# Shaping a minibinder for a cupin's greasy strands

The binder in this run covers a largely hydrophobic stretch of beta strands on a cupin domain-containing protein from Microbacteriaceae. Leucine, valine, isoleucine and methionine make up much of that surface, with a few charged residues nearby and the start of the target's chain running along one side.

The target sequence, which may be one domain of the full protein: MQHIGMTANALRPGEEAGYWHTHTRIEELYVVLEGRGQMGLDDDVIDVGPGSVVRVGQNVWRTWRAMPDGDGELRWLCIRAGGEALPPLPDDSSRDPERPMPW

The starting design, an 85-residue minibinder: SKKKVIFRLIEEEAKDEDSEVYIFELKIGNNKFYFKFIKNKDKYYLTIPFRGKDEPLKLKGKIPKDNFEEMVDFFKEKAEESEKQ

Structure prediction before any mutation:
Amino acid sequence: MQHIGMTANALRPGEEAGYWHTHTRIEELYVVLEGRGQMGLDDDVIDVGPGSVVRVGQNVWRTWRAMPDGDGELRWLCIRAGGEALPPLPDDSSRDPERPMPW
Amino acid sequence: SKKKVIFRLIEEEAKDEDSEVYIFELKIGNNKFYFKFIKNKDKYYLTIPFRGKDEPLKLKGKIPKDNFEEMVDFFKEKAEESEKQ
């Protein structure tokens, strides 16, 4: 039986994750509920909005933002699965604060 | 918004103090997602059916007690909000 966790998240228009990060053991599933945003996934950039479902695998670098011209908050569920425990152990994640945002 | 997001409590069942089941439906436009929260004694589980491109993707696993309670409360709050609309 794997471990699962879930969070409900919100960003105001123009707000960003602020950094790229990756996970070595967990996978994540993003389900967008409201608003408009973008995700950077390795070298790709995708648009997201209500009903978007994005699976982010292990070792994928990810970042995101709410569109600056959005009418309201970008809101989404993040479901994390796998790993040895939840919250993920500190060594499961890495950040790259030097990598520029793709927008 | 071009797409409405509707949360709905489909089932709430408590057999006894050790057994609880909550099933929520999340409708976004024409898509529906189901979140099944199950308490069995001191263990808590979550099942989330997802649609994959060519194969169904279904997540099932153990969820920490505090996360279970927080998310059940969140889904209930959202379902109440959806009913007021």

All the structures here are computed, as is every gain, loss or tie, and none is measured.

At the outset, the binder's F33, F35 and F50 lie against the target's V53, M6, L77, L29 and V31. A binder helix adds M71, F74 and F75 over the target's M6, A8 and L77, while the binder's fifth strand pairs with the target's Q2 and I4. Each round alters the best design so far, and every changed position belongs to the binder.

## Round 1: Positions 46, 50 and 57

The changes are L to Q at position 46, F to I at position 50 and L to A at position 57. L46 grazes the target's I4 and M6, F50 rests on its L29 and V31, and L57 leans on its R55.

The variant ranks far lower and is dropped. It has no reliable placement on the target, so its contacts can't be read. Shrinking two hydrophobic side chains and making a third polar probably strips away too much packing, though no single change can be blamed.

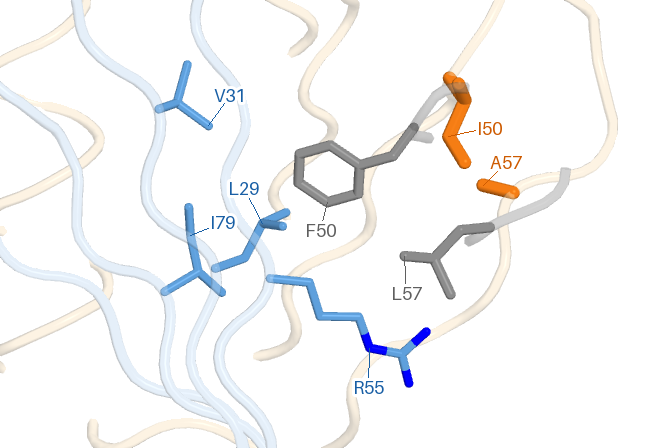
F to I at position 50 and L to A at position 57, overlaid on the earlier pose near target L29, V31, R55 and I79, with old side chains gray, new ones orange and target residues blue. Dashes in these pictures mark polar contacts in a single prediction; the description keeps to bonds found in a majority of the models.

## Round 2: Positions 28 and 62

This round pairs I to L at position 28 with K to E at position 62. I28 sits in a loop against the target's P50 and G51. K62, in the fifth strand, touches the target's M1 and forms backbone hydrogen bonds with Q2 and I4.

The pair is predicted to be strongly deleterious, and the starting design stays. The model can't settle on a binding arrangement. One change reshapes a side chain and the other reverses a charge, but this round can't separate their effects.

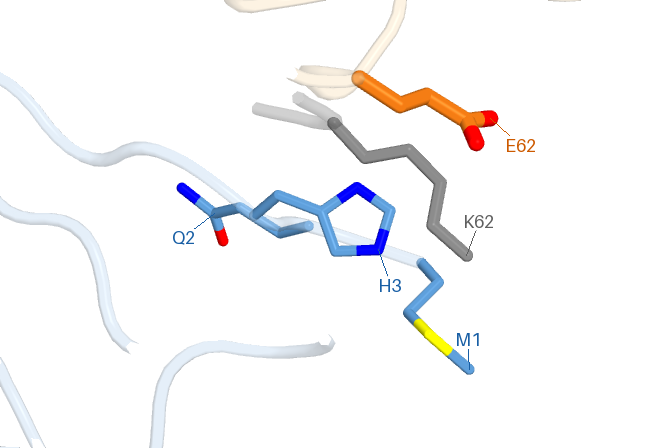
K to E at position 62, with target M1, Q2 and H3.

## Round 3: Positions 28, 46 and 64

Next come I to Y at position 28, L to F at position 46 and P to N at position 64. I28 covers the target's P50 and G51. L46 only brushes the target's I4 and M6, and the loop residue P64 is similarly close to its I4 and L86.

These changes are expected to hurt and are not kept. The docking is uncertain, so any explanation is a guess: two new rings may crowd the interface, or the loop may loosen without its proline.

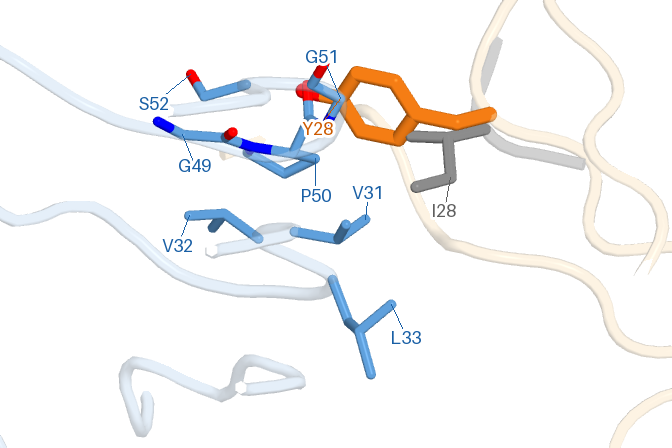
I to Y at position 28, overlaid on the earlier pose near target V31, L33, P50 and G51.

## Round 4: Positions 50 and 62

Here the changes are F to W at position 50, which lies on the target's L29 and V31, and K to E at position 62, which touches the target's M1 and pairs with Q2 and I4.

The result is predicted to be neutral, so the starting design remains the best so far. W50 keeps the target's L29 but loses V31. E62 gives up M1 yet retains the backbone hydrogen bonds, which don't require a particular side chain. That suggests the glutamate alone doesn't account for round 2.

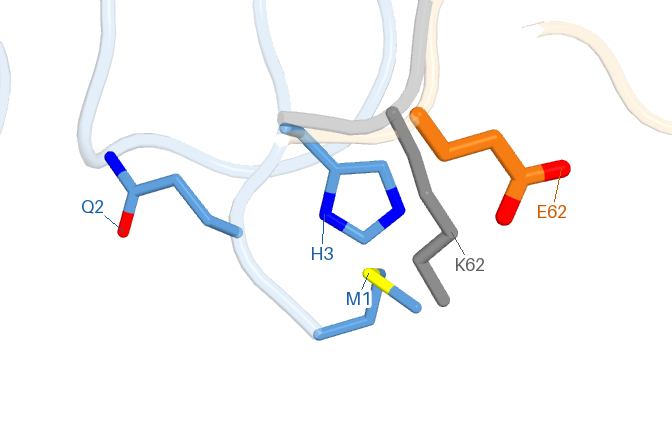
K to E at position 62, beside target M1, Q2 and H3.

## Round 5: Positions 60 and 63

K to Q at position 60 arrives with I to D at position 63. Both old residues make only glancing contact with the target: K60 with Q2 and I4, and I63 with I4.

This version ranks lower and is set aside, with no dependable pose. Such light contacts explain little. The two positions do flank the strand pairing at binder residue 62, so they may help hold that stretch in shape.

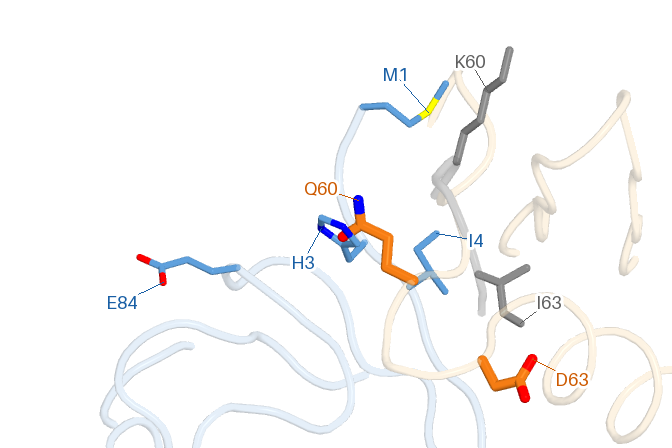
K to Q at position 60 and I to D at position 63, overlaid on the earlier pose near target M1, H3, I4 and E84.

## Round 6: Positions 28 and 62

The changes are I to R at position 28, the loop residue on the target's P50 and G51, and K to V at position 62, the strand residue alongside the target's M1, Q2 and I4.

Together they are expected to hurt badly, and neither is kept. No convincing complex emerges. A charged arginine seems a poor match for the nonpolar patch under position 28, although the valine could also contribute.

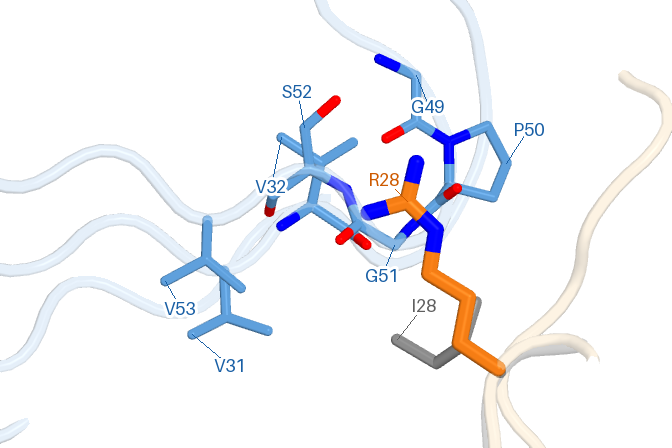
I to R at position 28, overlaid on the earlier pose near target V31, P50, G51 and V53.

## Round 7: Positions 63 and 74

This round tries I to A at position 63 and F to L at position 74. I63 just reaches the target's I4, while F74 extends from the helix onto the target's A8.

The design ranks much lower and is discarded. Its position on the target is unresolved. Both changes remove hydrophobic bulk, and since alanine offers so little side chain, covering the target's A8 may take something as large as phenylalanine.

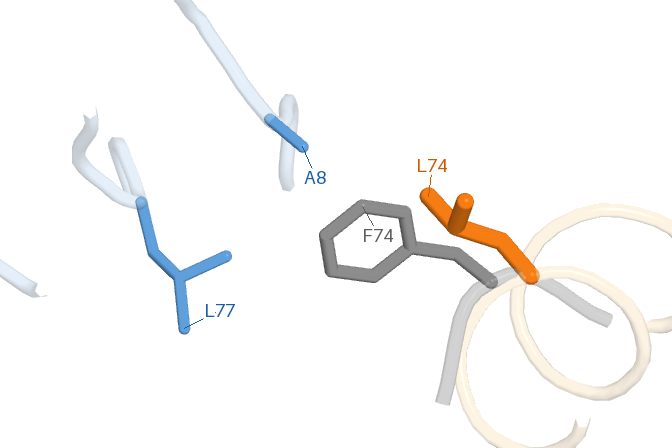
F to L at position 74, overlaid on the earlier pose near target A8 and L77.

## Round 8: Positions 28 and 64

I to Q at position 28 is combined with P to I at position 64. I28 contacts the target's P50 and G51, and P64 skims its I4 and L86.

The combination is predicted to be highly deleterious, leaving the starting design in place. There is no trustworthy pose to inspect. Glutamine may be too polar for the surface under position 28, but the loop change at 64 can't be ruled out.

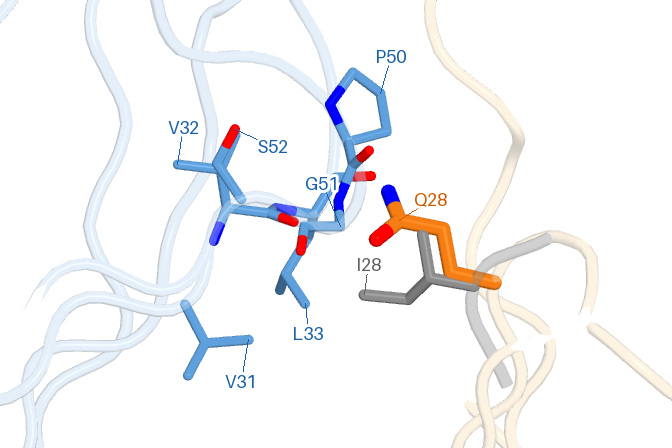
I to Q at position 28, overlaid on the earlier pose near target V31, L33, P50 and G51.

## Round 9: Positions 28, 59 and 64

The changes are I to L at position 28, L to I at position 59 and P to D at position 64. I28 rests on the target's P50 and G51. L59, in the fifth strand, sits loosely among the target's Q2, I4, L29, I79 and A81, and P64 grazes I4 and L86.

This variant ranks far higher and becomes the best design so far, carrying all three changes forward. L28 now meets the target's V31 and G51, I59 packs against its I4 and L29, and D64 makes no lasting contact. The binder's F33 also picks up V31, while F50 loses L29.

Isoleucine favors beta strands, and it plausibly turns a loose fit at 59 into a snug one. Credit can't be assigned, though. L28 was also in the much lower-ranked round 2, so its value seems to depend on what accompanies it.

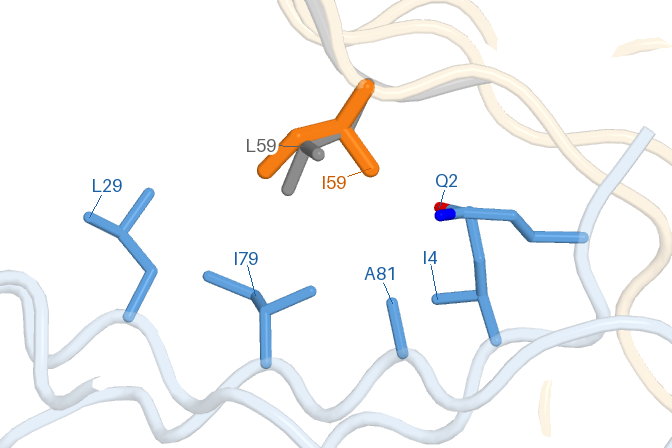
L to I at position 59, with target Q2, I4, L29, I79 and A81.

## Round 10: Positions 5 and 73

V to P at position 5 comes with D to K at position 73. V5 is a loop residue on the target's L33, and D73, in the helix, has no consistent target contact.

The pair is expected to help, and both changes join the best design so far. P5 touches the target's L33 and E34, and the binder's L26 and L28 now reach L33 too. K73 stays clear of the target. In exchange, the binder's F74 loses L33, F75 loses L77, and K78 loses a salt bridge with E34. Proline may stiffen the loop and help gather side chains around the target's L33, though an indirect effect of the lysine is possible.

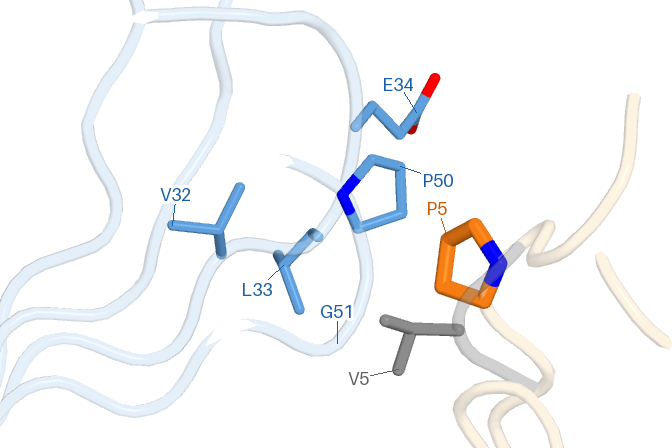
V to P at position 5, with target V32, L33, E34, P50 and G51.

## Round 11: Positions 29 and 78

The changes are G to V at position 29 and K to E at position 78. The binder's G29 is in a loop and has no regular contact with the target. K78, on the helix, holds its positive charge near the target's equally positive R75.

This is predicted to be beneficial, and both are adopted. E78 forms a salt bridge with R75, while V29 lightly touches the target's P50. The binder's K4 also gains a salt bridge with the target's E34, and its N31 hydrogen bonds to the backbone of G51. Turning repulsion into attraction is the most obvious explanation, but the valine may share in the gain.

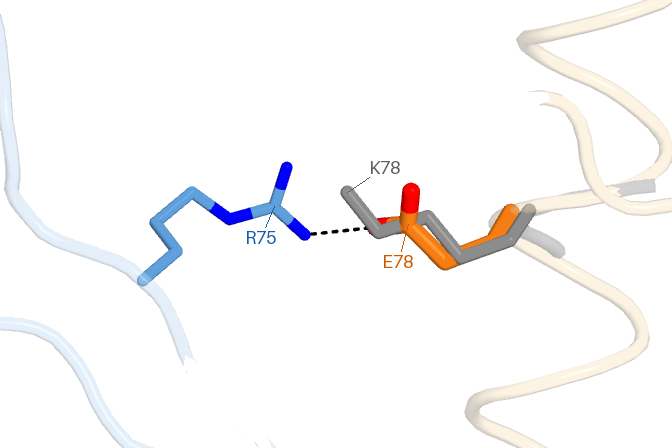
K to E at position 78, with target R75.

## Round 12: Positions 11 and 45

This round makes E to K at position 11 and Y to F at position 45. E11, in the first strand, doesn't engage the target. Y45, in the fourth, lies against the target's M1.

The ranking barely moves, and the round 11 design stands. K11 remains out of contact and F45 still covers M1, although the binder's L57 slips off the target's L29. The ring at 45 appears to do the packing without needing its hydroxyl.

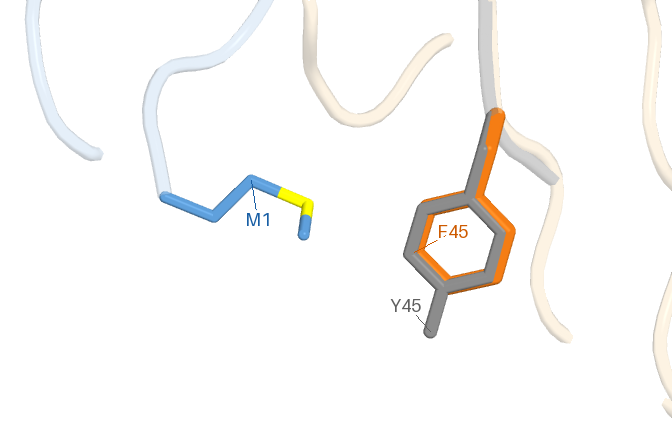
Y to F at position 45, with target M1.

## Round 13: Positions 28, 35 and 67

The changes are L to N at position 28, F to M at position 35 and N to Q at position 67. L28 packs against the target's L33 and G51, and F35 against its M6 and L77. N67 reaches from the helix to hydrogen bond with the backbone of M6.

The trio is expected to hurt considerably and is rejected. The model no longer places the binder with confidence. Each change is a suspect: asparagine puts a polar group on a greasy patch, methionine lacks a flat ring, and glutamine may be too long for the hydrogen bond.

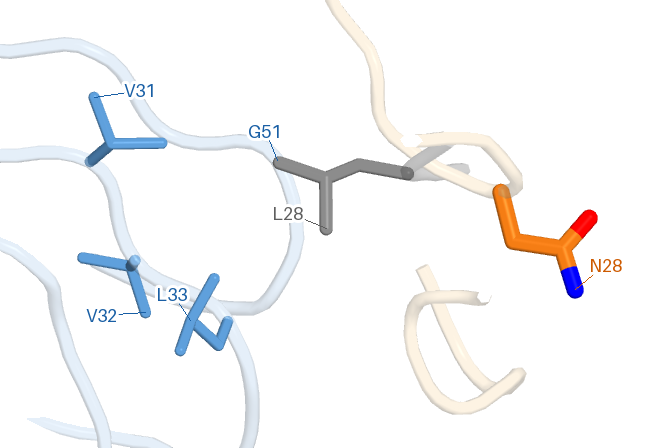
L to N at position 28, overlaid on the earlier pose near target V31, V32, L33 and G51.

## Round 14: Positions 40 and 62

N to G at position 40 is paired with K to E at position 62. N40, in the third strand, makes no stable target contact. K62 pairs with the backbone of the target's Q2 and I4 and now also touches H3.

The effect is predicted to be neutral, so neither change is taken up. G40 stays away from the target, and E62 keeps the backbone bonds while losing H3. The salt bridge between the binder's K4 and the target's E34 also disappears, hinting that it is dispensable.

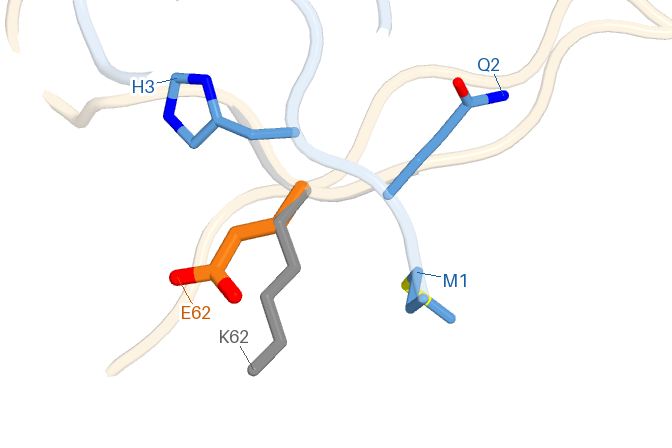
K to E at position 62, near target M1, Q2 and H3.

## Round 15: Positions 33, 60 and 75

Here the changes are F to L at position 33, K to E at position 60 and F to E at position 75. F33 spans the target's V31 and V53, K60 brushes its Q2 and I4, and F75 presses on its M6.

The variant ranks far lower and goes no further. It lacks a credible binding arrangement. Burying a glutamate against the target's methionine would be costly, and leucine may be too small to span both valines, but the three effects can't be disentangled.

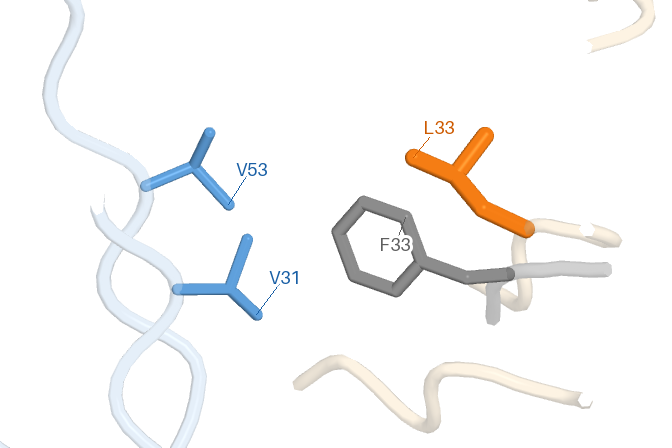
F to L at position 33, overlaid on the earlier pose near target V31 and V53.

## Round 16: Positions 50 and 62

F to W at position 50 and K to E at position 62 return on the updated design. F50 now has no persistent target contact, while K62 pairs with the target's Q2 and I4 and touches H3.

The design ranks about level with the best so far, which is retained. W50 reaches the target's V53, the binder's L46 settles on I4, and E62 keeps the contacts that lysine had. The added packing brings no predicted gain, for reasons the contacts don't reveal.

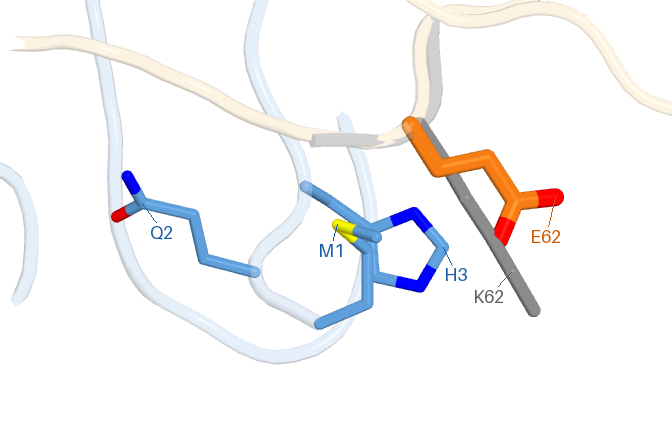
K to E at position 62, alongside target M1, Q2 and H3.

## What this target wants

The best design overall comes from round 11. It ranks far higher than the start and has a confidently predicted interface. It carries P5, L28, V29, I59, D64, K73 and E78.

Its sequence: SKKKPIFRLIEEEAKDEDSEVYIFELKLVNNKFYFKFIKNKDKYYLTIPFRGKDEPLKIKGKIDKDNFEEMVKFFKEEAEESEKQ

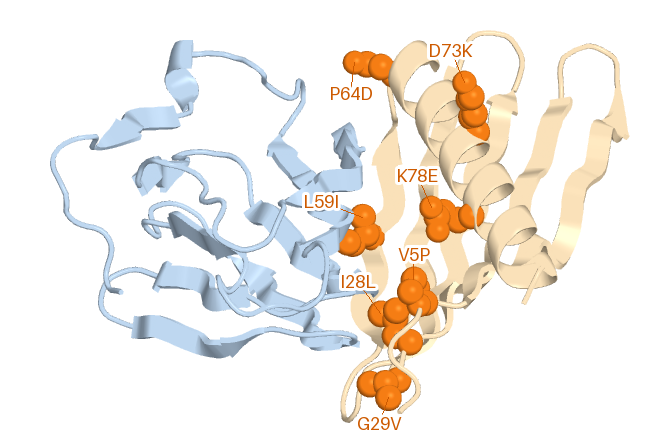
The whole final complex, with the target pale blue, the binder pale orange and side chains that differ from the start shown as orange spheres.

The predictions favor broad hydrophobic cover. The binder's F33 spans the target's V31 and V53, while F35, M71, F74 and F75 between them cover M6, A8 and L77. The binder's P5, F7, L26 and L28 surround the target's L33, and I59, L57 and I48 meet the target's I4, L29 and I79.

Around that core, the models favor an acidic residue at binder position 78 facing the target's R75, and they preserve the hydrogen bond from the binder's N67 to the backbone of M6. Binder position 62 pairs with the target's Q2 and I4 through its backbone and can accommodate lysine or glutamate. Position 45 accepts tyrosine or phenylalanine, and position 50 phenylalanine or tryptophan.

The predictions disfavor variants that put polar or charged side chains at binder position 28, replace the phenylalanines at 33, 35, 74 or 75, or remove the isoleucine at 63. Those changes always came with others, so each is a caution rather than an isolated effect.